The target is a methyltransferase from the Terrabacteria group, possibly a single domain of it.

Target sequence: MNNKILIRLYIPLIEEEYDIFIPINKRVGTIKQLLEKCISEQNDNGYVLAEDTNLYSKETGKVYDVQLLVKDTDLKNGSRVVLL

Starting nanobody, numbered sequentially along the chain: QVQLQESGGGLVQAGGSLRLSCAASGHTFSIYIMGWFRQAPGKEREFVGAIDWSDGDTSYADSVKDRFTISRDNAKNTVYLEMNNLKPEDTAVYYCAAFRLINRGGGVYVTPTYWGQGTQVTVSS

Modelled complex:
Amino acid sequence: MNNKILIRLYIPLIEEEYDIFIPINKRVGTIKQLLEKCISEQNDNGYVLAEDTNLYSKETGKVYDVQLLVKDTDLKNGSRVVLL
Amino acid sequence: QVQLQESGGGLVQAGGSLRLSCAASGHTFSIYIMGWFRQAPGKEREFVGAIDWSDGDTSYADSVKDRFTISRDNAKNTVYLEMNNLKPEDTAVYYCAAFRLINRGGGVYVTPTYWGQGTQVTVSS
Repeated sequence: MNNKILIRLYIPLIEEEYDIFIPINKRVGTIKQLLEKCISEQNDNGYVLAEDTNLYSKETGKVYDVQLLVKDTDLKNGSRVVLL
Repeated sequence: QVQLQESGGGLVQAGGSLRLSCAASGHTFSIYIMGWFRQAPGKEREFVGAIDWSDGDTSYADSVKDRFTISRDNAKNTVYLEMNNLKPEDTAVYYCAAFRLINRGGGVYVTPTYWGQGTQVTVSS
């Protein structure tokens, strides 16, 4: 699992929380799009993909830069993340 | 359909060691990651560590890194959590959980699908 981390993702729009392994060698923007697609499919398309969403650290409130690789951020196992 | 059964919990003095087991049965080929979580009274469930079912690679929460080790026995469909140098803060009910693969092309594993019933670990000072 050195190539993956577990995050706890909260999505306020649908009030759902997920424990998710994400790869560290992909850009944050790519991960965000994959997460949105996976969550929408799991919820019978009750979640609609939006252009303006961001990934935020729940602890610091900072927006993760979509151009960074996950491994180049402060994301680690147990990180709490909000998709809004 | 996967059934998970934890065992090996108990009372141990601080500084001691315990080994937990999680035996999987049923459709075990559908498991991609096996994880350990724990929950102390009045607290949220916390990730402890996980093992990739196919290659045996492991990952841990910072709080248990270097003290806990996860291993597997493919012949028995069993995952182990070896806990060393135990502290009172490790007192919790420990759960094993199985993650299914959701997005094969993206490598994303979402939300544990199957849970064990839990095993109590109590660390006395």

All structures and binding effects here are computed rather than measured, and may be mistaken.

I33W, in the binder's CDR1, is predicted to be deleterious relative to the parent, the best design so far, which here is the starting nanobody. I33 rests against the target's F21, whereas with tryptophan the complex cannot be placed reliably. The indole is probably too large for the space beside that ring, and I33 stays.

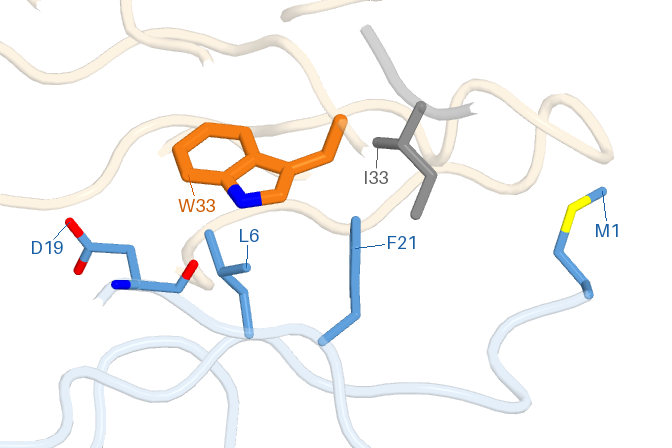
I33W beside target M1, L6, D19 and F21, with the old side chain in gray, the new one in orange and target residues in blue. Each close-up shows one of several predicted models, with close polar atoms joined by dashes; some don't hold up in repeat predictions, and the text doesn't count them.

For T111K, in CDR3, the predicted effect is neutral. T111 makes a backbone-to-backbone hydrogen bond with D19, on a target strand. Lysine preserves it and adds contact with target Y18. A main-chain bond can survive a change of side chain, which may explain the tolerance, but the extra contact brings no evident gain and the parent keeps threonine.

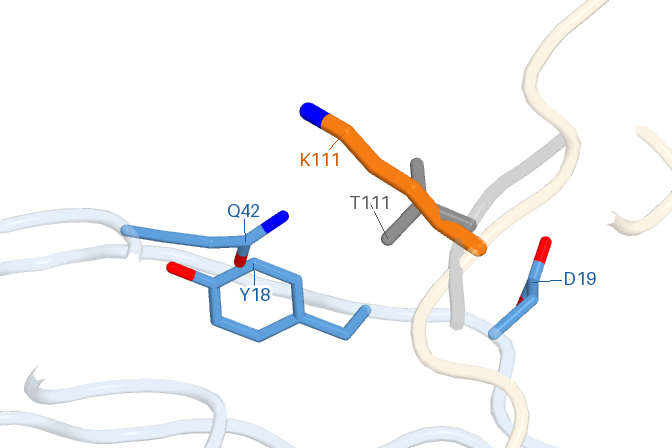
T111K with target Y18, D19 and Q42.

The CDR2 substitution T58I is also predicted to be neutral. Threonine and isoleucine both only graze the target's M1 and N2. Nearby, binder D57 gains contacts with target N2 and N3 and a salt bridge to K4, while binder S59 loses its hydrogen bond to target N77. These changes may offset one another, and the variant is not kept.

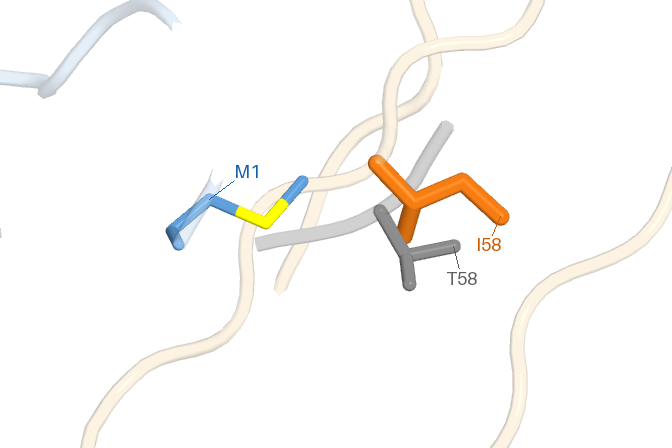
T58I next to target M1.

R100P, in CDR3, is predicted to be deleterious. R100 makes only glancing contact with the target's Q42, yet the proline variant has no dependable binding pose. Losing so small a contact hardly explains this. More likely, proline's restricted backbone and missing amide hydrogen disturb the loop, so arginine remains.

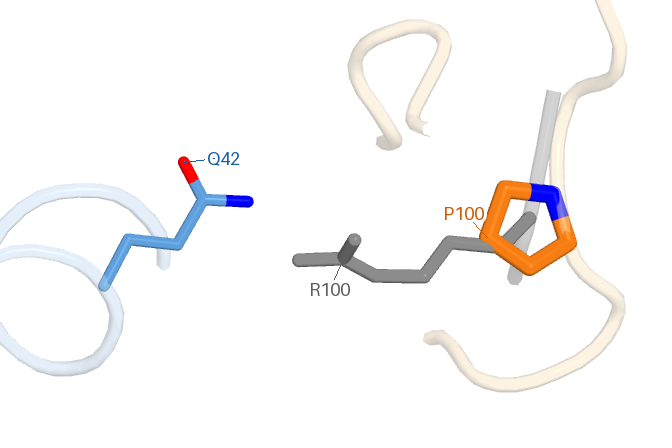
R100P near target Q42.

Y109F, further along CDR3, is predicted to be beneficial. The tyrosine lies against target K4 and F21 and pairs with the backbone of F21. Phenylalanine instead settles among target I20, I22, L34 and L35, a nonpolar patch between strand and helix that plausibly favors a ring without a hydroxyl.

The loop rearranges around it. Binder V110 takes over the backbone bond to F21 and leaves I20, T111 loses its bond to D19, and binder R104 reaches target C38 and forms a salt bridge with E41. This variant becomes the parent.

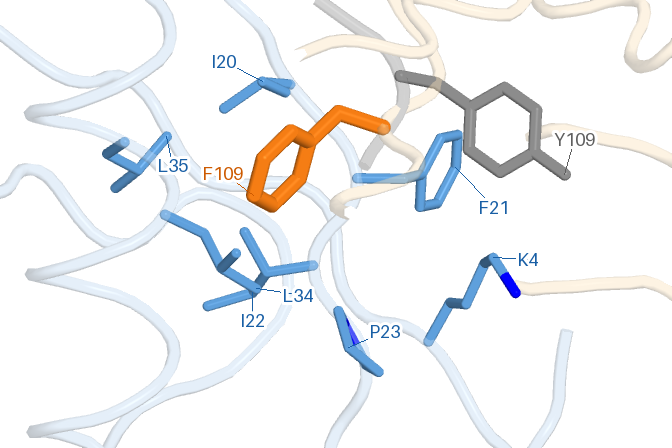
Y109F among target K4, I20, F21, I22, P23, L34 and L35.

In CDR1, I33D is predicted to be strongly deleterious. The parent's I33 touches target M1 and F21, and aspartate leaves the binding mode uncertain. Burying a carboxylate against these nonpolar side chains would be costly. Taken with the tryptophan result, this suggests a need for a hydrophobic residue of moderate size, and I33 is retained.

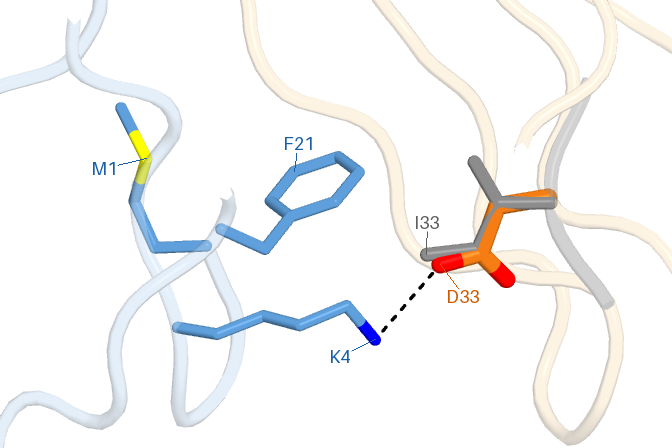
I33D with target M1, K4 and F21.

A strongly deleterious effect is likewise predicted for F99I, in CDR3. F99 lies against the target's L6 and F21, but no reliable complex emerges with isoleucine. Hydrophobicity alone seems insufficient, since a shorter, branched side chain may fail to cover the surface that the flat ring does. F99 stays.

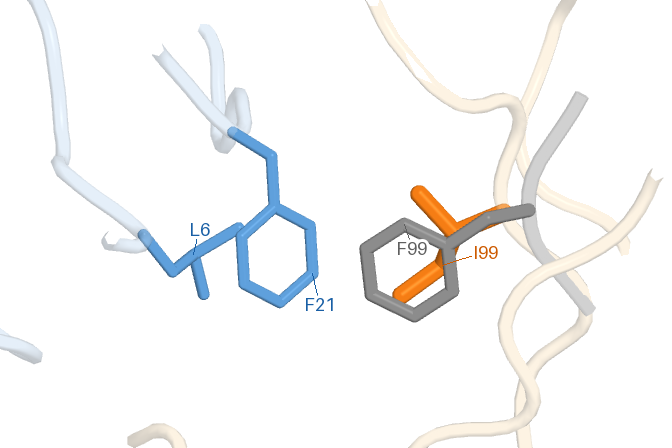
F99I with target L6 and F21, the variant laid onto the earlier design's pose.

S59W, in CDR2, is predicted to be strongly deleterious. The small serine touches target M1 and hydrogen-bonds to target N77, while the tryptophan variant finds no convincing fit. Its bulk probably crowds the target's N-terminus as well as removing the serine hydroxyl, and the parent is unchanged.

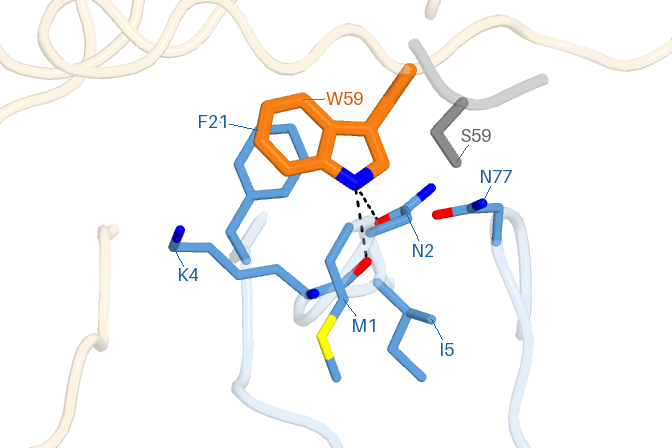
S59W with target M1, N2, K4, I5, F21 and N77.

The prediction for G107H, in CDR3, is deleterious. Glycine only brushes the target's L34, whereas histidine makes fuller contact with L34 and reaches target K26. The added contacts do not explain the loss. The loop may need glycine's backbone freedom here, and G107 is kept.

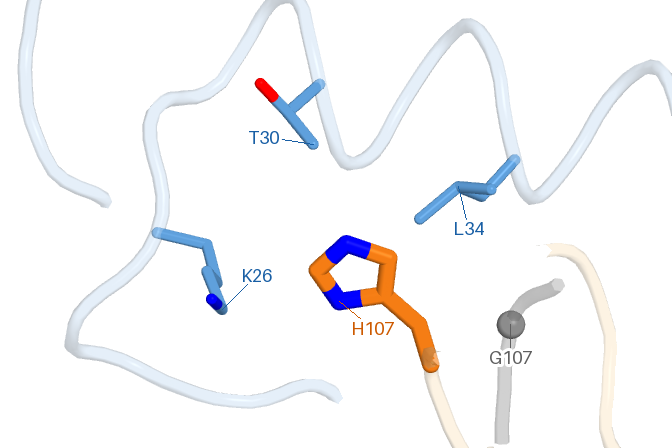
G107H beside target K26, T30 and L34.

G105L, in the same loop, is predicted to be beneficial. The glycine sits at the fringe of target L34 and K37, and leucine reaches I39 on the same helix. The new hydrophobic contact plausibly accounts for the gain, even though binder R104 leaves target C38 and binder D62 loses its salt bridge to target K76. Binder E44 also moves away from the like-charged target E17, which may help. The leucine is carried forward.

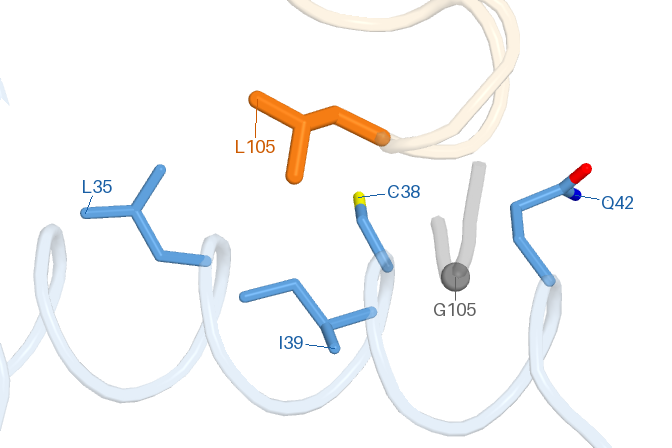
G105L with target L35, C38, I39 and Q42, the old binder laid onto the new pose.

F109H, in CDR3, is predicted to be strongly deleterious. In the parent, F109 nestles against target I20, L34 and L35, and with histidine the pose becomes unreliable. Both tyrosine and histidine bring polar atoms to this position and both fare worse than phenylalanine, which suggests a preference for a wholly nonpolar ring. F109 remains.

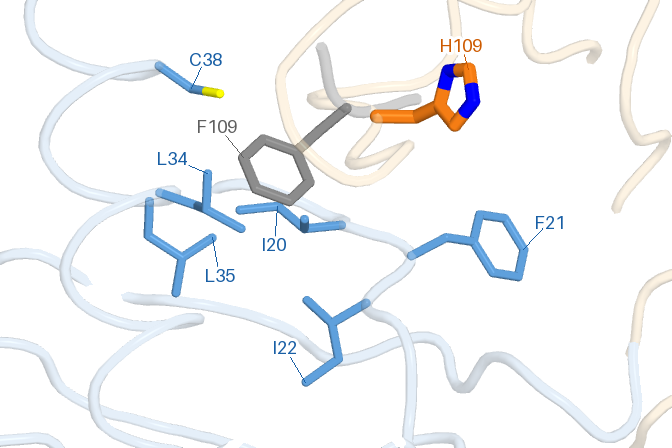
F109H among target I20, F21, I22, L34, L35 and C38.

At the next CDR3 position, V110F is predicted to be strongly beneficial. Valine contacts the target's F21. Phenylalanine keeps that contact, extends to target K4 and forms a backbone-to-backbone hydrogen bond with F21, while the salt bridge between binder D62 and target K76 returns. The larger ring probably covers more of the strand surface and helps seat the loop against it. This variant is the new parent.

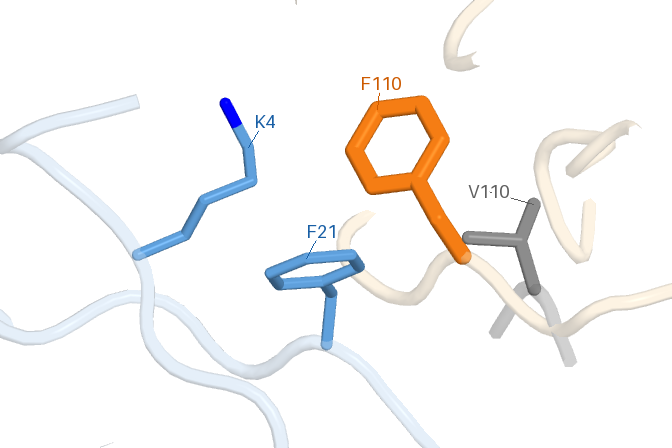
V110F against target K4 and F21.

P112K, also in CDR3, is predicted to be beneficial. Proline touches the target's D19, but lysine holds no persistent contact with the target, so a direct salt bridge is not the evident cause. Instead, the binder shifts. Its Y32 meets target F21, F99 reaches D19, and L105 meets L34. Meanwhile, framework E44 loses its salt bridges to target R8 and R80, and framework R45 its backbone bond to R8. Removing proline may free the loop to adopt a better overall fit. K112 joins the parent.

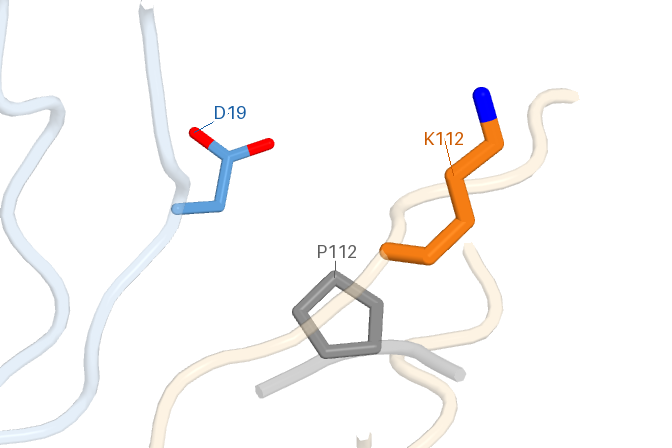
P112K near target D19.

For T111H, in CDR3, the prediction is strongly deleterious. In this parent, T111 hydrogen-bonds to the backbone of target D19 and touches F21. Histidine retains these interactions and presses more closely on D19. Elsewhere, binder Y32 loses target F21 and framework F37 loses target L6, while binder F47 gains L6, I102 gains Y18, and E44 regains R80.

The imidazole may unsettle the surrounding packing, though the contacts give no clear cause. Lysine was tolerated here in the starting design, so side-chain shape or the changed pose could matter more than size alone. Threonine stays.

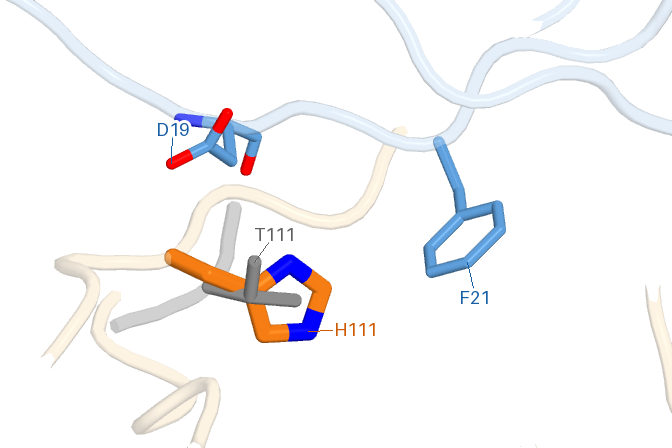
T111H with target D19 and F21.

D57G, in CDR2, is predicted to be neutral. Aspartate lies against the target's M1 and hydrogen-bonds to its backbone, whereas glycine scarcely reaches it. Binder E44 regains its salt bridge to target R80. Either this compensates or the aspartate's contacts contribute little, and the parent keeps D57.

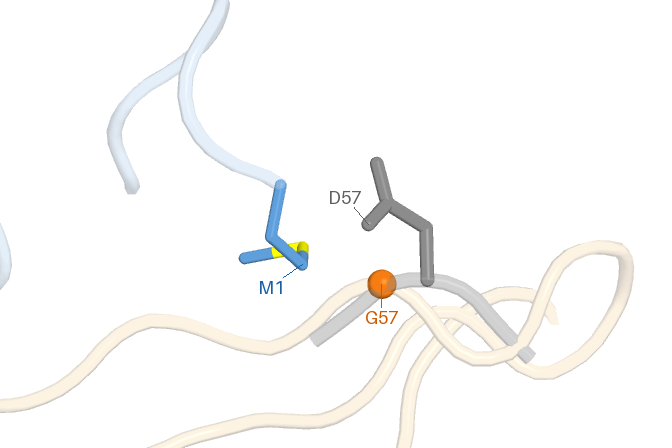
D57G beside target M1.

Its CDR2 neighbor T58W is predicted to be strongly deleterious. Threonine skims target M1 and N2, tryptophan skims only M1, and the bridge from binder E44 to target R80 appears again. Such small changes do not account for the result. Since isoleucine was tolerated earlier, the binder's own structure may favor a compact, beta-branched residue here. T58 is retained.

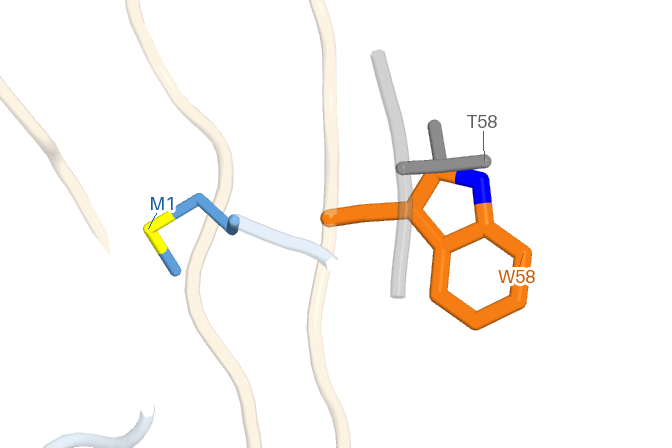
T58W near target M1.

T113D, in CDR3, is predicted to be strongly deleterious. T113 hydrogen-bonds to the target's D19, and aspartate replaces that bond with a negative charge close to another. Repulsion is the likely cause, and the return of the salt bridge between binder E44 and target R80 does not make up for it. The parent keeps T113.

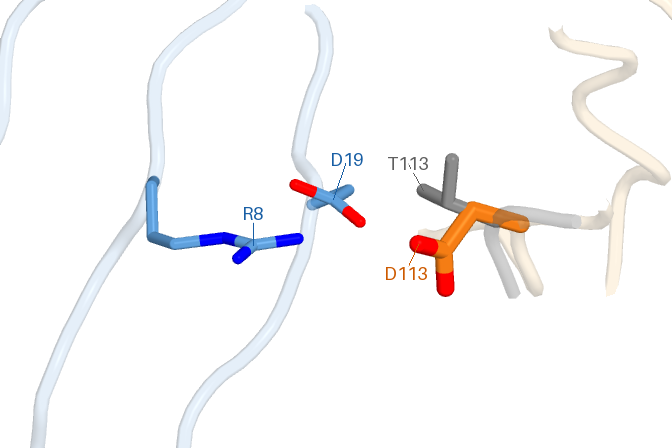
T113D with target R8 and D19.

The best design overall carries G105L+Y109F+V110F+P112K, all in CDR3. It is predicted to bind far better than the starting nanobody, and its interface is modelled with confidence.

Final sequence: QVQLQESGGGLVQAGGSLRLSCAASGHTFSIYIMGWFRQAPGKEREFVGAIDWSDGDTSYADSVKDRFTISRDNAKNTVYLEMNNLKPEDTAVYYCAAFRLINRLGGVFFTKTYWGQGTQVTVSS

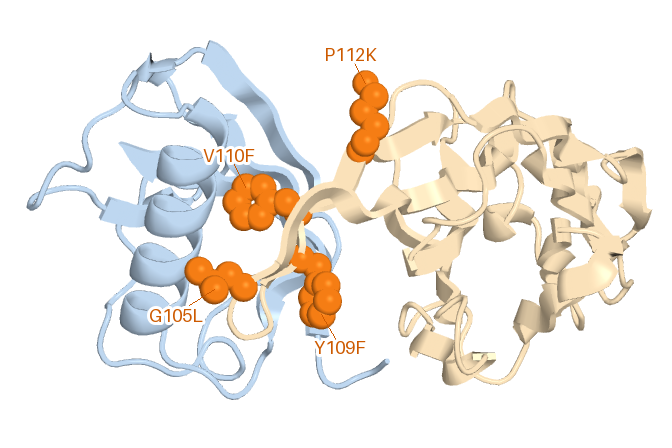
The whole final complex, with the target in pale blue, the binder in pale orange and the side chains that differ from the start as orange spheres.

The predictions favor a binder that pairs with the target strand running from D19 to F21 and covers the nonpolar surfaces on either side. In the final model, binder F109 bonds to the backbone of F21 and T111 to that of D19. Binder F110 lies among target Y18, I20, L35, C38 and I39, while L105 and V108 meet the helix around L34. The two phenylalanines have thus roughly traded roles since their introduction, so the case for nonpolar rings at 109 and 110 is firmer than the case for any particular contact. Leucine suits 105, and lysine is preferred to proline at 112, apparently for indirect reasons.

On the other side of the strand, target F21 is surrounded by binder Y32, I33, F99 and T111, and target L6 by binder F37 and F99. The predictions favor a medium-sized aliphatic residue at 33, an aromatic ring at 99, a small polar residue at 59, and threonine at 111 and 113 beside target D19. The side chain of binder D57 looks dispensable, and the framework salt bridges to target R8 and R80 can be given up for a better loop fit.

They disfavor tryptophan at binder positions 33, 58 and 59, aspartate at 33 or 113, proline at 100, and histidine at 107, 109 or 111. Extra contact alone is not enough for a predicted gain. The target appears to want hydrophobic side chains that fit its surface, on a loop that remains free to pair with its strand.